# Editing a nanobody against an ERCC4 domain-containing protein

The target is a bacterial ERCC4 domain-containing protein, possibly just one domain of it. The site is a largely helical surface with adjoining loops, where hydrophobic side chains lie among charged ones.

Target sequence: MMNEPVDMVTLVRDLPSRPRGRACIVLTHEYGGQKEWAAELGRQTRSEHIDLLELFTQEKTLGDKVVQFLVPKLFDFLESRSQAPVLIVSGMEFLKATWTGQSNAVKQFASRIQTWNKNPCLLFVLQYDKILATYDFGKRHQYTYIVDQRETLAP

Starting nanobody: QWQLVESGGGLVQAGGSLRLSCTASGFTGSWIMSGWYRQTAGNEREWVAFIWSTGTTSYADSVKGRFTISRDNAKNTVYLQMNSLKPEDTAVYYCATLARYRRNVYDYWGQGTPVTVSS

Computed backbone of the complex, before any changes:
Amino acid sequence: MMNEPVDMVTLVRDLPSRPRGRACIVLTHEYGGQKEWAAELGRQTRSEHIDLLELFTQEKTLGDKVVQFLVPKLFDFLESRSQAPVLIVSGMEFLKATWTGQSNAVKQFASRIQTWNKNPCLLFVLQYDKILATYDFGKRHQYTYIVDQRETLAP
Amino acid sequence: QWQLVESGGGLVQAGGSLRLSCTASGFTGSWIMSGWYRQTAGNEREWVAFIWSTGTTSYADSVKGRFTISRDNAKNTVYLQMNSLKPEDTAVYYCATLARYRRNVYDYWGQGTPVTVSS
Repeated sequence: MMNEPVDMVTLVRDLPSRPRGRACIVLTHEYGGQKEWAAELGRQTRSEHIDLLELFTQEKTLGDKVVQFLVPKLFDFLESRSQAPVLIVSGMEFLKATWTGQSNAVKQFASRIQTWNKNPCLLFVLQYDKILATYDFGKRHQYTYIVDQRETLAP
Repeated sequence: QWQLVESGGGLVQAGGSLRLSCTASGFTGSWIMSGWYRQTAGNEREWVAFIWSTGTTSYADSVKGRFTISRDNAKNTVYLQMNSLKPEDTAVYYCATLARYRRNVYDYWGQGTPVTVSS
């Protein structure tokens, strides 16, 4: 049972040393400030940070194809997007909204997090989601896959 | 405080046209994108069209060239013009809007409007 805040800088720096479980989720209960929080964590860990909403609104060719960005394409895109050891991703709520009506899309997302063994390592920062918060990432001898922002040290 | 009200559904013959409307009332924030999705009985929901606040549009392949999404910002209304309708377009159509209010982002959904395309 965890009684102390999670040190996110240490967690992010540890991701590249993992042979698997190379992705993690941070759930935020406050919607505002998410992008700025992710950017600061990136600066402190020398990680790359992207905000997907900003990216899709600035690049018309991505915006044109938003309906096509289901879970598999998102991960393929992120894999090709960065050569950094860790890529911190914020602003994906609009994509999750497009997944409404897709069978188990959020669970498929969680499964991809659980099994990610590629580069870059991924840290997703997104609004609270009950399916993610209650997802069984496994109960024994496993990496940290999901963290509640309220249980973290501020970056 | 935000309500999405859909209208314009109904019964139409194949080859015909319908225009769906989705009006947001009580809206005081910045919208990011609006769109339409549809669902048939026993199947998953399918997004059919989006419009970004920048004016950029996105369409599912199944409706490209037949459906047009547009927005009247003064009326806070999103339209879906559906032409050359096919029986396969029969579904309940839902609108959705993603909007920024203060520092938060929220998604809002309509109740749905049924469209039946008879052969």

Every structure and binding outcome here is predicted, not measured. Numbering runs sequentially along each chain rather than following an antibody scheme.

At the start, all three of the binder's variable loops (CDR1, CDR2 and CDR3) touch the target, as does part of its framework. Each variant is built from the best design so far, the current lead.

## S58G

Binder S58, in CDR2, rests against target D64 and hydrogen-bonds to its backbone. With glycine here, the predicted outcome for binding is essentially no change, and the current lead stays.

G58 makes no lasting contact, and the binder shifts, separating its M33 from target F94 and its F50 from target V67. The serine's hydrogen bond appears dispensable.

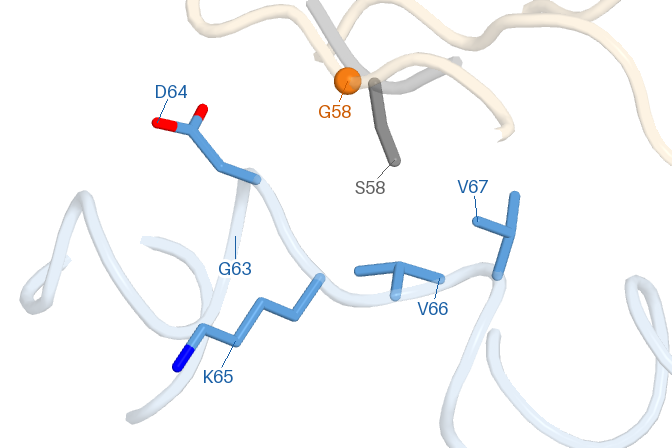
S58G beside target G63 through V67, with the old side chain in gray, the new in orange and target residues in blue. In every panel, a dashed line is a polar contact in that particular model; the text goes by what most predictions agree on, which may be fewer bonds.

## M33L/N104T

Binder M33 in CDR1 touches target F94, while N104 in CDR3 hydrogen-bonds to the backbone of target Y31. Relative to the current lead, M33L/N104T is predicted to disfavor complex formation and is dropped.

No reliable pose emerges. Both replacements branch closer to the backbone and may fit poorly, but their effects cannot be separated.

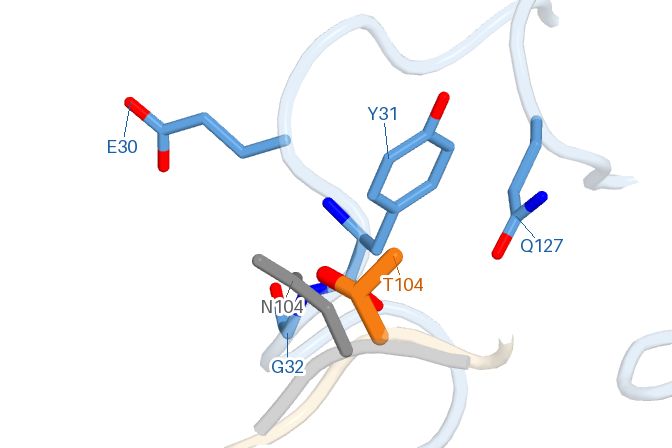
N104T laid onto the earlier pose, near target E30, Y31, G32 and Q127.

## T56S/R103G

Binder T56 in CDR2 grazes target K60, G63 and D64, and R103 in CDR3 shares a backbone-to-backbone hydrogen bond with target G32. This variant's predicted affinity sinks below the current lead's, so it is set aside.

Its placement is uncertain. Glycine can still make backbone hydrogen bonds, but its flexibility might loosen CDR3.

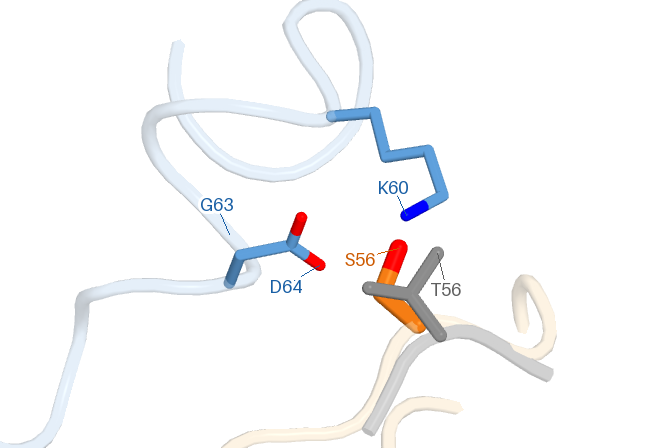
T56S laid onto the earlier pose, near target K60, G63 and D64.

## W52F/T56S

Binder W52 in CDR2 lies against target L53, F56, T57, G63, V66 and F94, and hydrogen-bonds to the G63 backbone. Its replacement comes with serine at the lightly engaged position 56. Predicted binding improves, and both edits enter the current lead.

F52 retains target L53, T57, V66 and F94 without the hydrogen bond, while S56 brushes T57. A smaller, nonpolar ring may suit this mostly hydrophobic patch, though neither edit is tested alone.

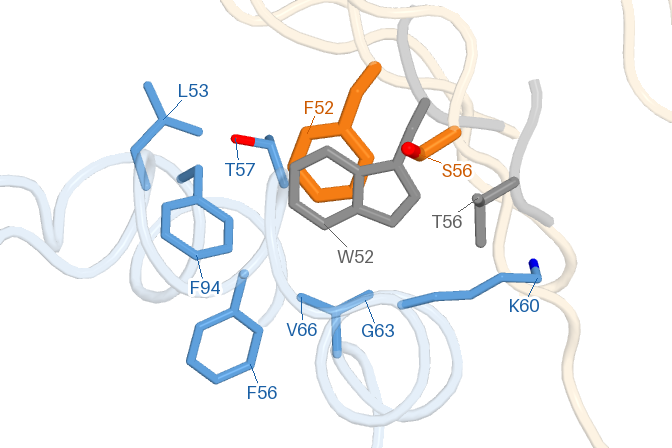
W52F/T56S with target L53, F56, T57, K60, G63, V66 and F94.

## S58E

Binder S58, hydrogen-bonded to the backbone of target D64, becomes glutamate. The computed outcome for binding is a steep decline, and serine stays.

The model finds no convincing pose. Since glycine was tolerated, losing the hydroxyl is an unlikely explanation. More plausibly, a longer, negative side chain sits badly beside D64 and the nearby backbone carbonyls.

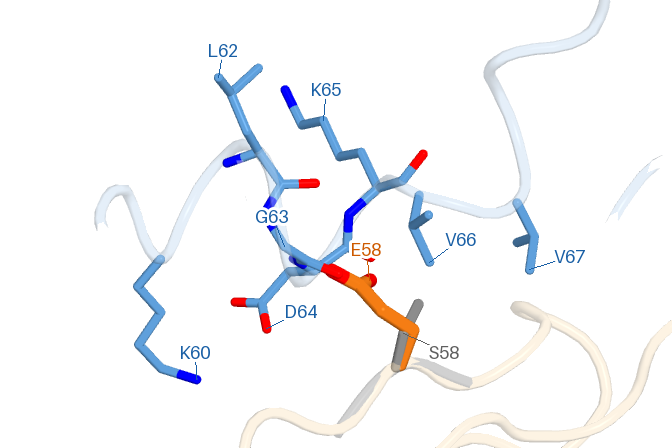
S58E laid onto the earlier pose, near target K60 and L62 through V67.

## R100K

Binder R100 in CDR3 only skims target G32. In the prediction, R100K seems to leave complex formation about the same, so the current lead keeps arginine.

K100 has no persistent target contact. Exchanging two positive side chains probably matters little at a position so loosely engaged in this pose.

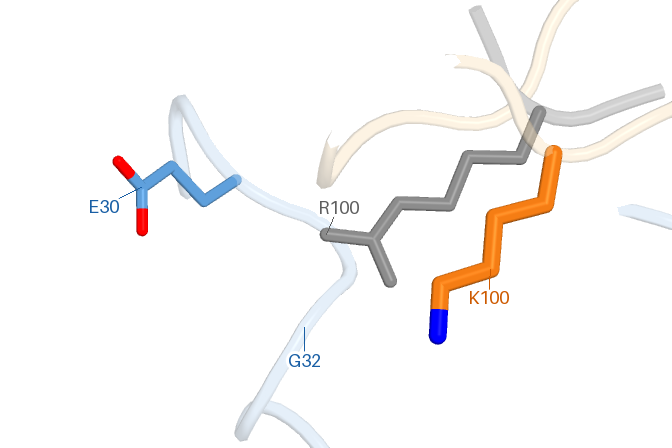
R100K near target E30 and G32.

## F52Y/S56H

Binder F52 contacts target L53, T57, V66 and F94, while S56 just reaches T57. The F52Y/S56H variant's expected affinity falls far below the current lead's, and it is discarded.

There is no trustworthy pose to inspect. Tyrosine might bury a hydroxyl in the hydrophobic patch, histidine might crowd its edge, or both.

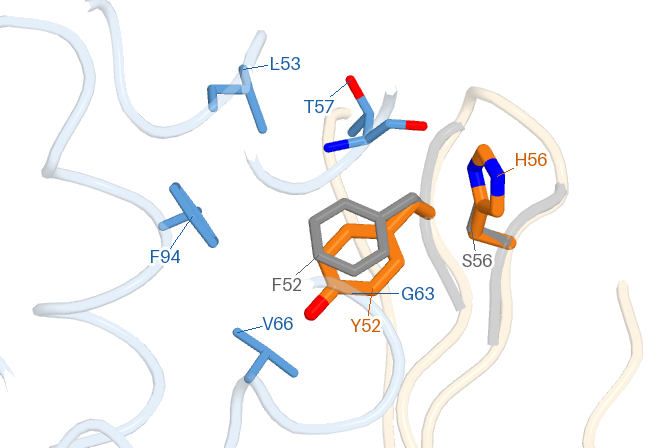
F52Y/S56H laid onto the earlier pose, with target L53, T57, G63, V66 and F94.

## V105L

Binder V105 in CDR3 sits against target Y31 and E93, and its backbone hydrogen-bonds to target Q127. With leucine, modelled binding improves, making this the current lead.

L105 keeps the same partners, so its contacts alone do not explain the gain. Elsewhere, binder W47, S58 and R103 gain hydrogen bonds to the backbones of target T98, V66 and G32, respectively, while W47 leaves target V67 and N104 leaves target Q127. The larger side chain may subtly reseat the interface.

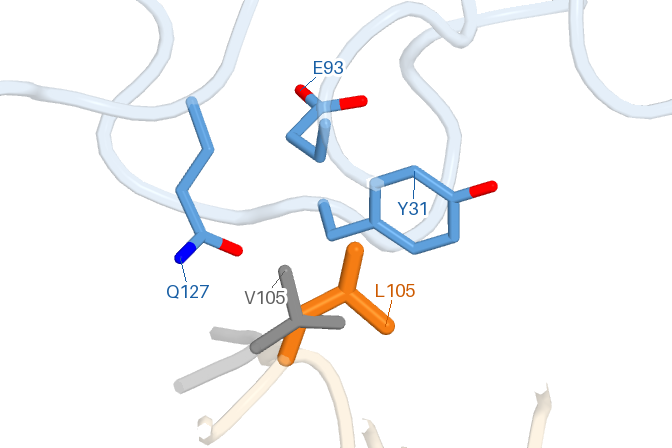
V105L with target Y31, E93 and Q127.

## L105S

The new binder L105, lying against target Y31 and E93, is changed to serine. The predicted result is a large loss of binding, so leucine remains.

The binder cannot be placed reliably. Valine and leucine both offer Y31 a nonpolar surface, which small, polar serine probably cannot replace.

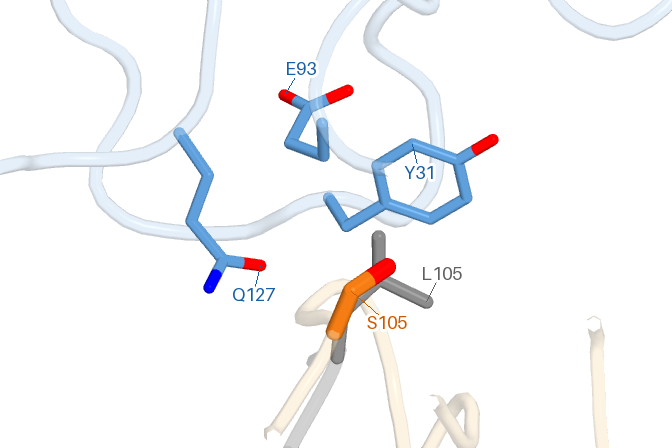
L105S laid onto the earlier pose, with target Y31, E93 and Q127.

## L98R

Binder L98 in CDR3 leans on target F94. Relative to the current lead, L98R is predicted to strongly disfavor complex formation, and it is not kept.

No dependable pose results. Arginine probably pays heavily for bringing its charge out of water and against a hydrophobic surface.

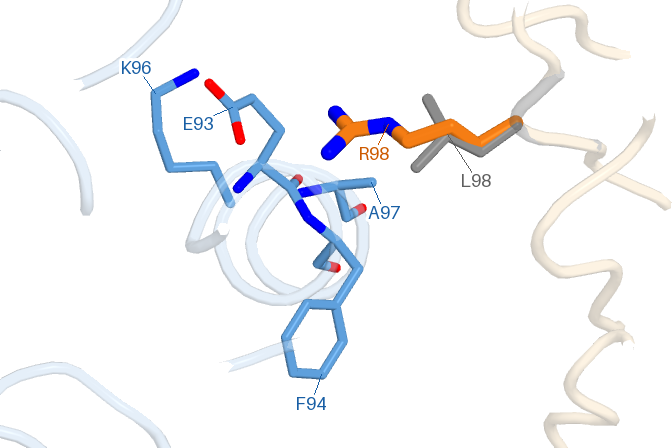
L98R laid onto the earlier pose, near target E93, F94, K96 and A97.

## F50L/F52S

In the binder's CDR2, F50 covers target V66 and T98, and F52 meets target L53, T57, G63, V66 and F94. This variant's computed affinity drops far below the current lead's, so both phenylalanines stay.

The pose is unresolved. Removing two rings likely strips away much of the central hydrophobic packing, though each edit's share is unknown.

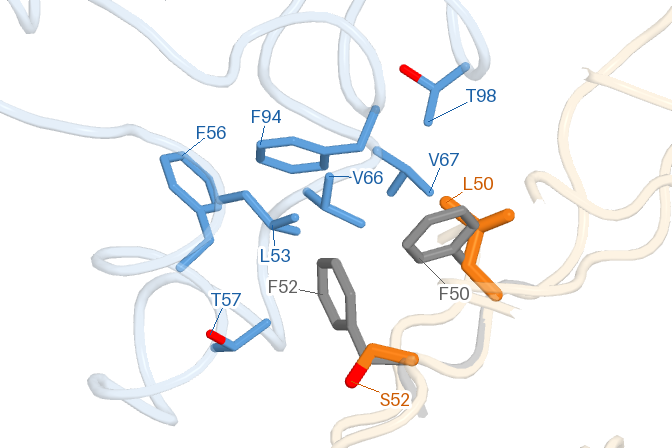
F50L/F52S laid onto the earlier pose, with target L53, F56, T57, V66, V67, F94 and T98.

## S58N/L105V

Binder S58 now hydrogen-bonds to the backbones of target D64 and V66, while L105 contacts target Y31, E93 and Q127. With asparagine at 58 and valine back at 105, predicted binding improves, and the pair is carried forward.

The pose shifts. N58 rests on target V66 and hydrogen-bonds to the backbones of G63, V66 and V67, while V105 keeps only Y31. Binder I32 gains target T57, and W47 gains target V67 and A97. Binder F52 leaves target L53, and binder E44 and W47 each lose a hydrogen bond.

This design differs from the earlier W52F/T56S lead only by S58N, which points to asparagine as the source of the gain. Its neutral amide can both donate and accept hydrogen bonds, probably suiting this backbone in a way glutamate cannot.

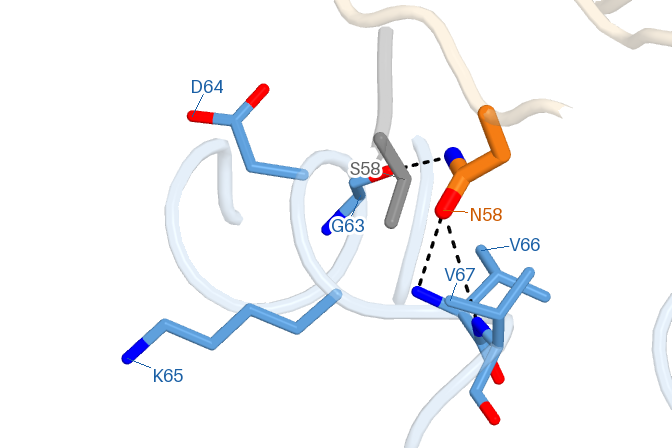
S58N beside target G63, D64, K65, V66 and V67.

## L98F

In the shifted pose, binder L98 touches target L53. It becomes phenylalanine, and the modelled outcome for binding is an improvement. F98 joins the current lead.

The ring reaches both L53 and Y31 on the target. Further along CDR3, R100 gains contact with target E54, R103 forms a salt bridge with target E36, and N104 hydrogen-bonds to the E36 backbone. A larger hydrophobic anchor may help settle the whole loop.

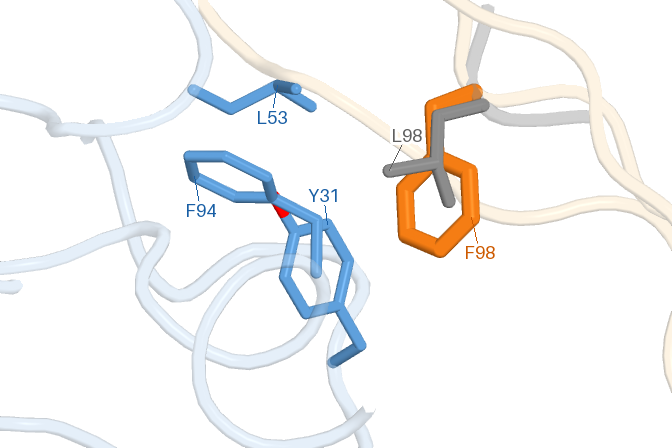
L98F with target Y31, L53 and F94.

## F52W/N58S

Binder F52 contacts target F56, T57, G63, V66 and F94, and N58 hydrogen-bonds to the G63 and V66 backbones. With both starting residues restored, binding is predicted to be strongly disfavored, and the current lead stands.

The binder moves again. W52 hydrogen-bonds to the G63 backbone but misses T57, and S58 bonds only to the D64 backbone. Binder I32, M33 and W47 each lose a contact, although F98 gains target F94 and A97. The bulkier ring and missing amide may together unseat CDR2.

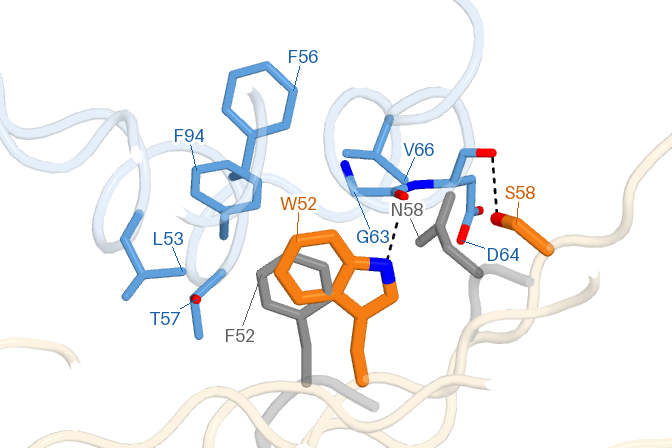
F52W/N58S with target L53, F56, T57, G63, D64, V66 and F94.

## S56Y

Binder S56 now nestles against target G63 and D64, hydrogen-bonding to the latter. The S56Y variant's predicted affinity sinks far below the current lead's, so serine is retained.

No credible pose is found. Tyrosine is probably too large for this spot, a reading consistent with the earlier histidine-containing pair.

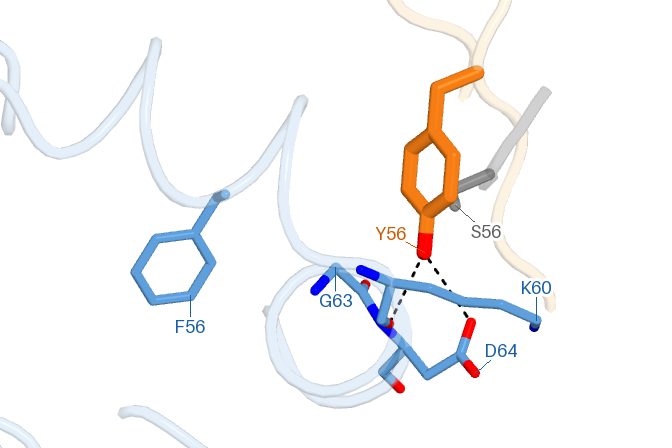
S56Y near target F56, K60, G63 and D64.

## What this target wants from a binder

The best design is the L98F variant, which carries W52F/T56S/S58N/L98F relative to the start. It is predicted to bind far better than the starting nanobody, with a confidently modelled interface.

Final sequence: QWQLVESGGGLVQAGGSLRLSCTASGFTGSWIMSGWYRQTAGNEREWVAFIFSTGSTNYADSVKGRFTISRDNAKNTVYLQMNSLKPEDTAVYYCATFARYRRNVYDYWGQGTPVTVSS

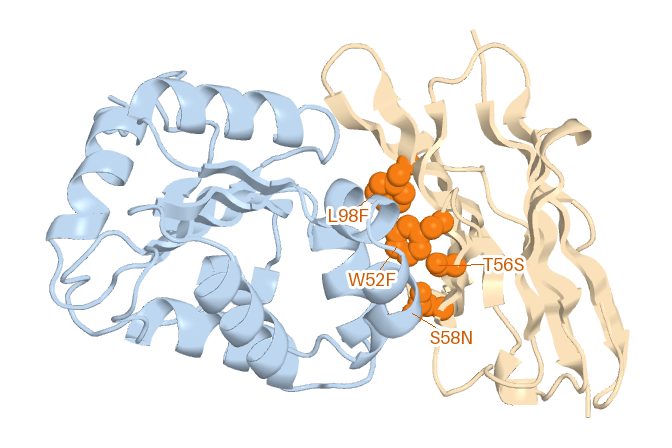
The final complex, with the target in pale blue, the binder in pale orange and side chains that differ from the start as orange spheres.

The predictions favor a hydrophobic, aromatic center. Binder W47, F50 and F52 cover the target patch around V66, V67, F94 and T98, with binder I32 and M33 against target L53. Beside them, the favored combination is a small serine at binder position 56, next to target D64, and asparagine at 58 to hydrogen-bond with the target backbone.

In CDR3, the predictions favor phenylalanine at 98, bridging target Y31 and L53, and a nonpolar valine or leucine at 105 against Y31. Binder R100 and R103 finish in salt bridges with target E54 and E36, respectively, although R103 also lies near the like charge of target R43.

The changes to avoid, by these predictions, are glutamate at 58, arginine at 98, serine at 105 and a bulky ring at 56. Paired edits also argue against giving up the phenylalanines at 50 and 52.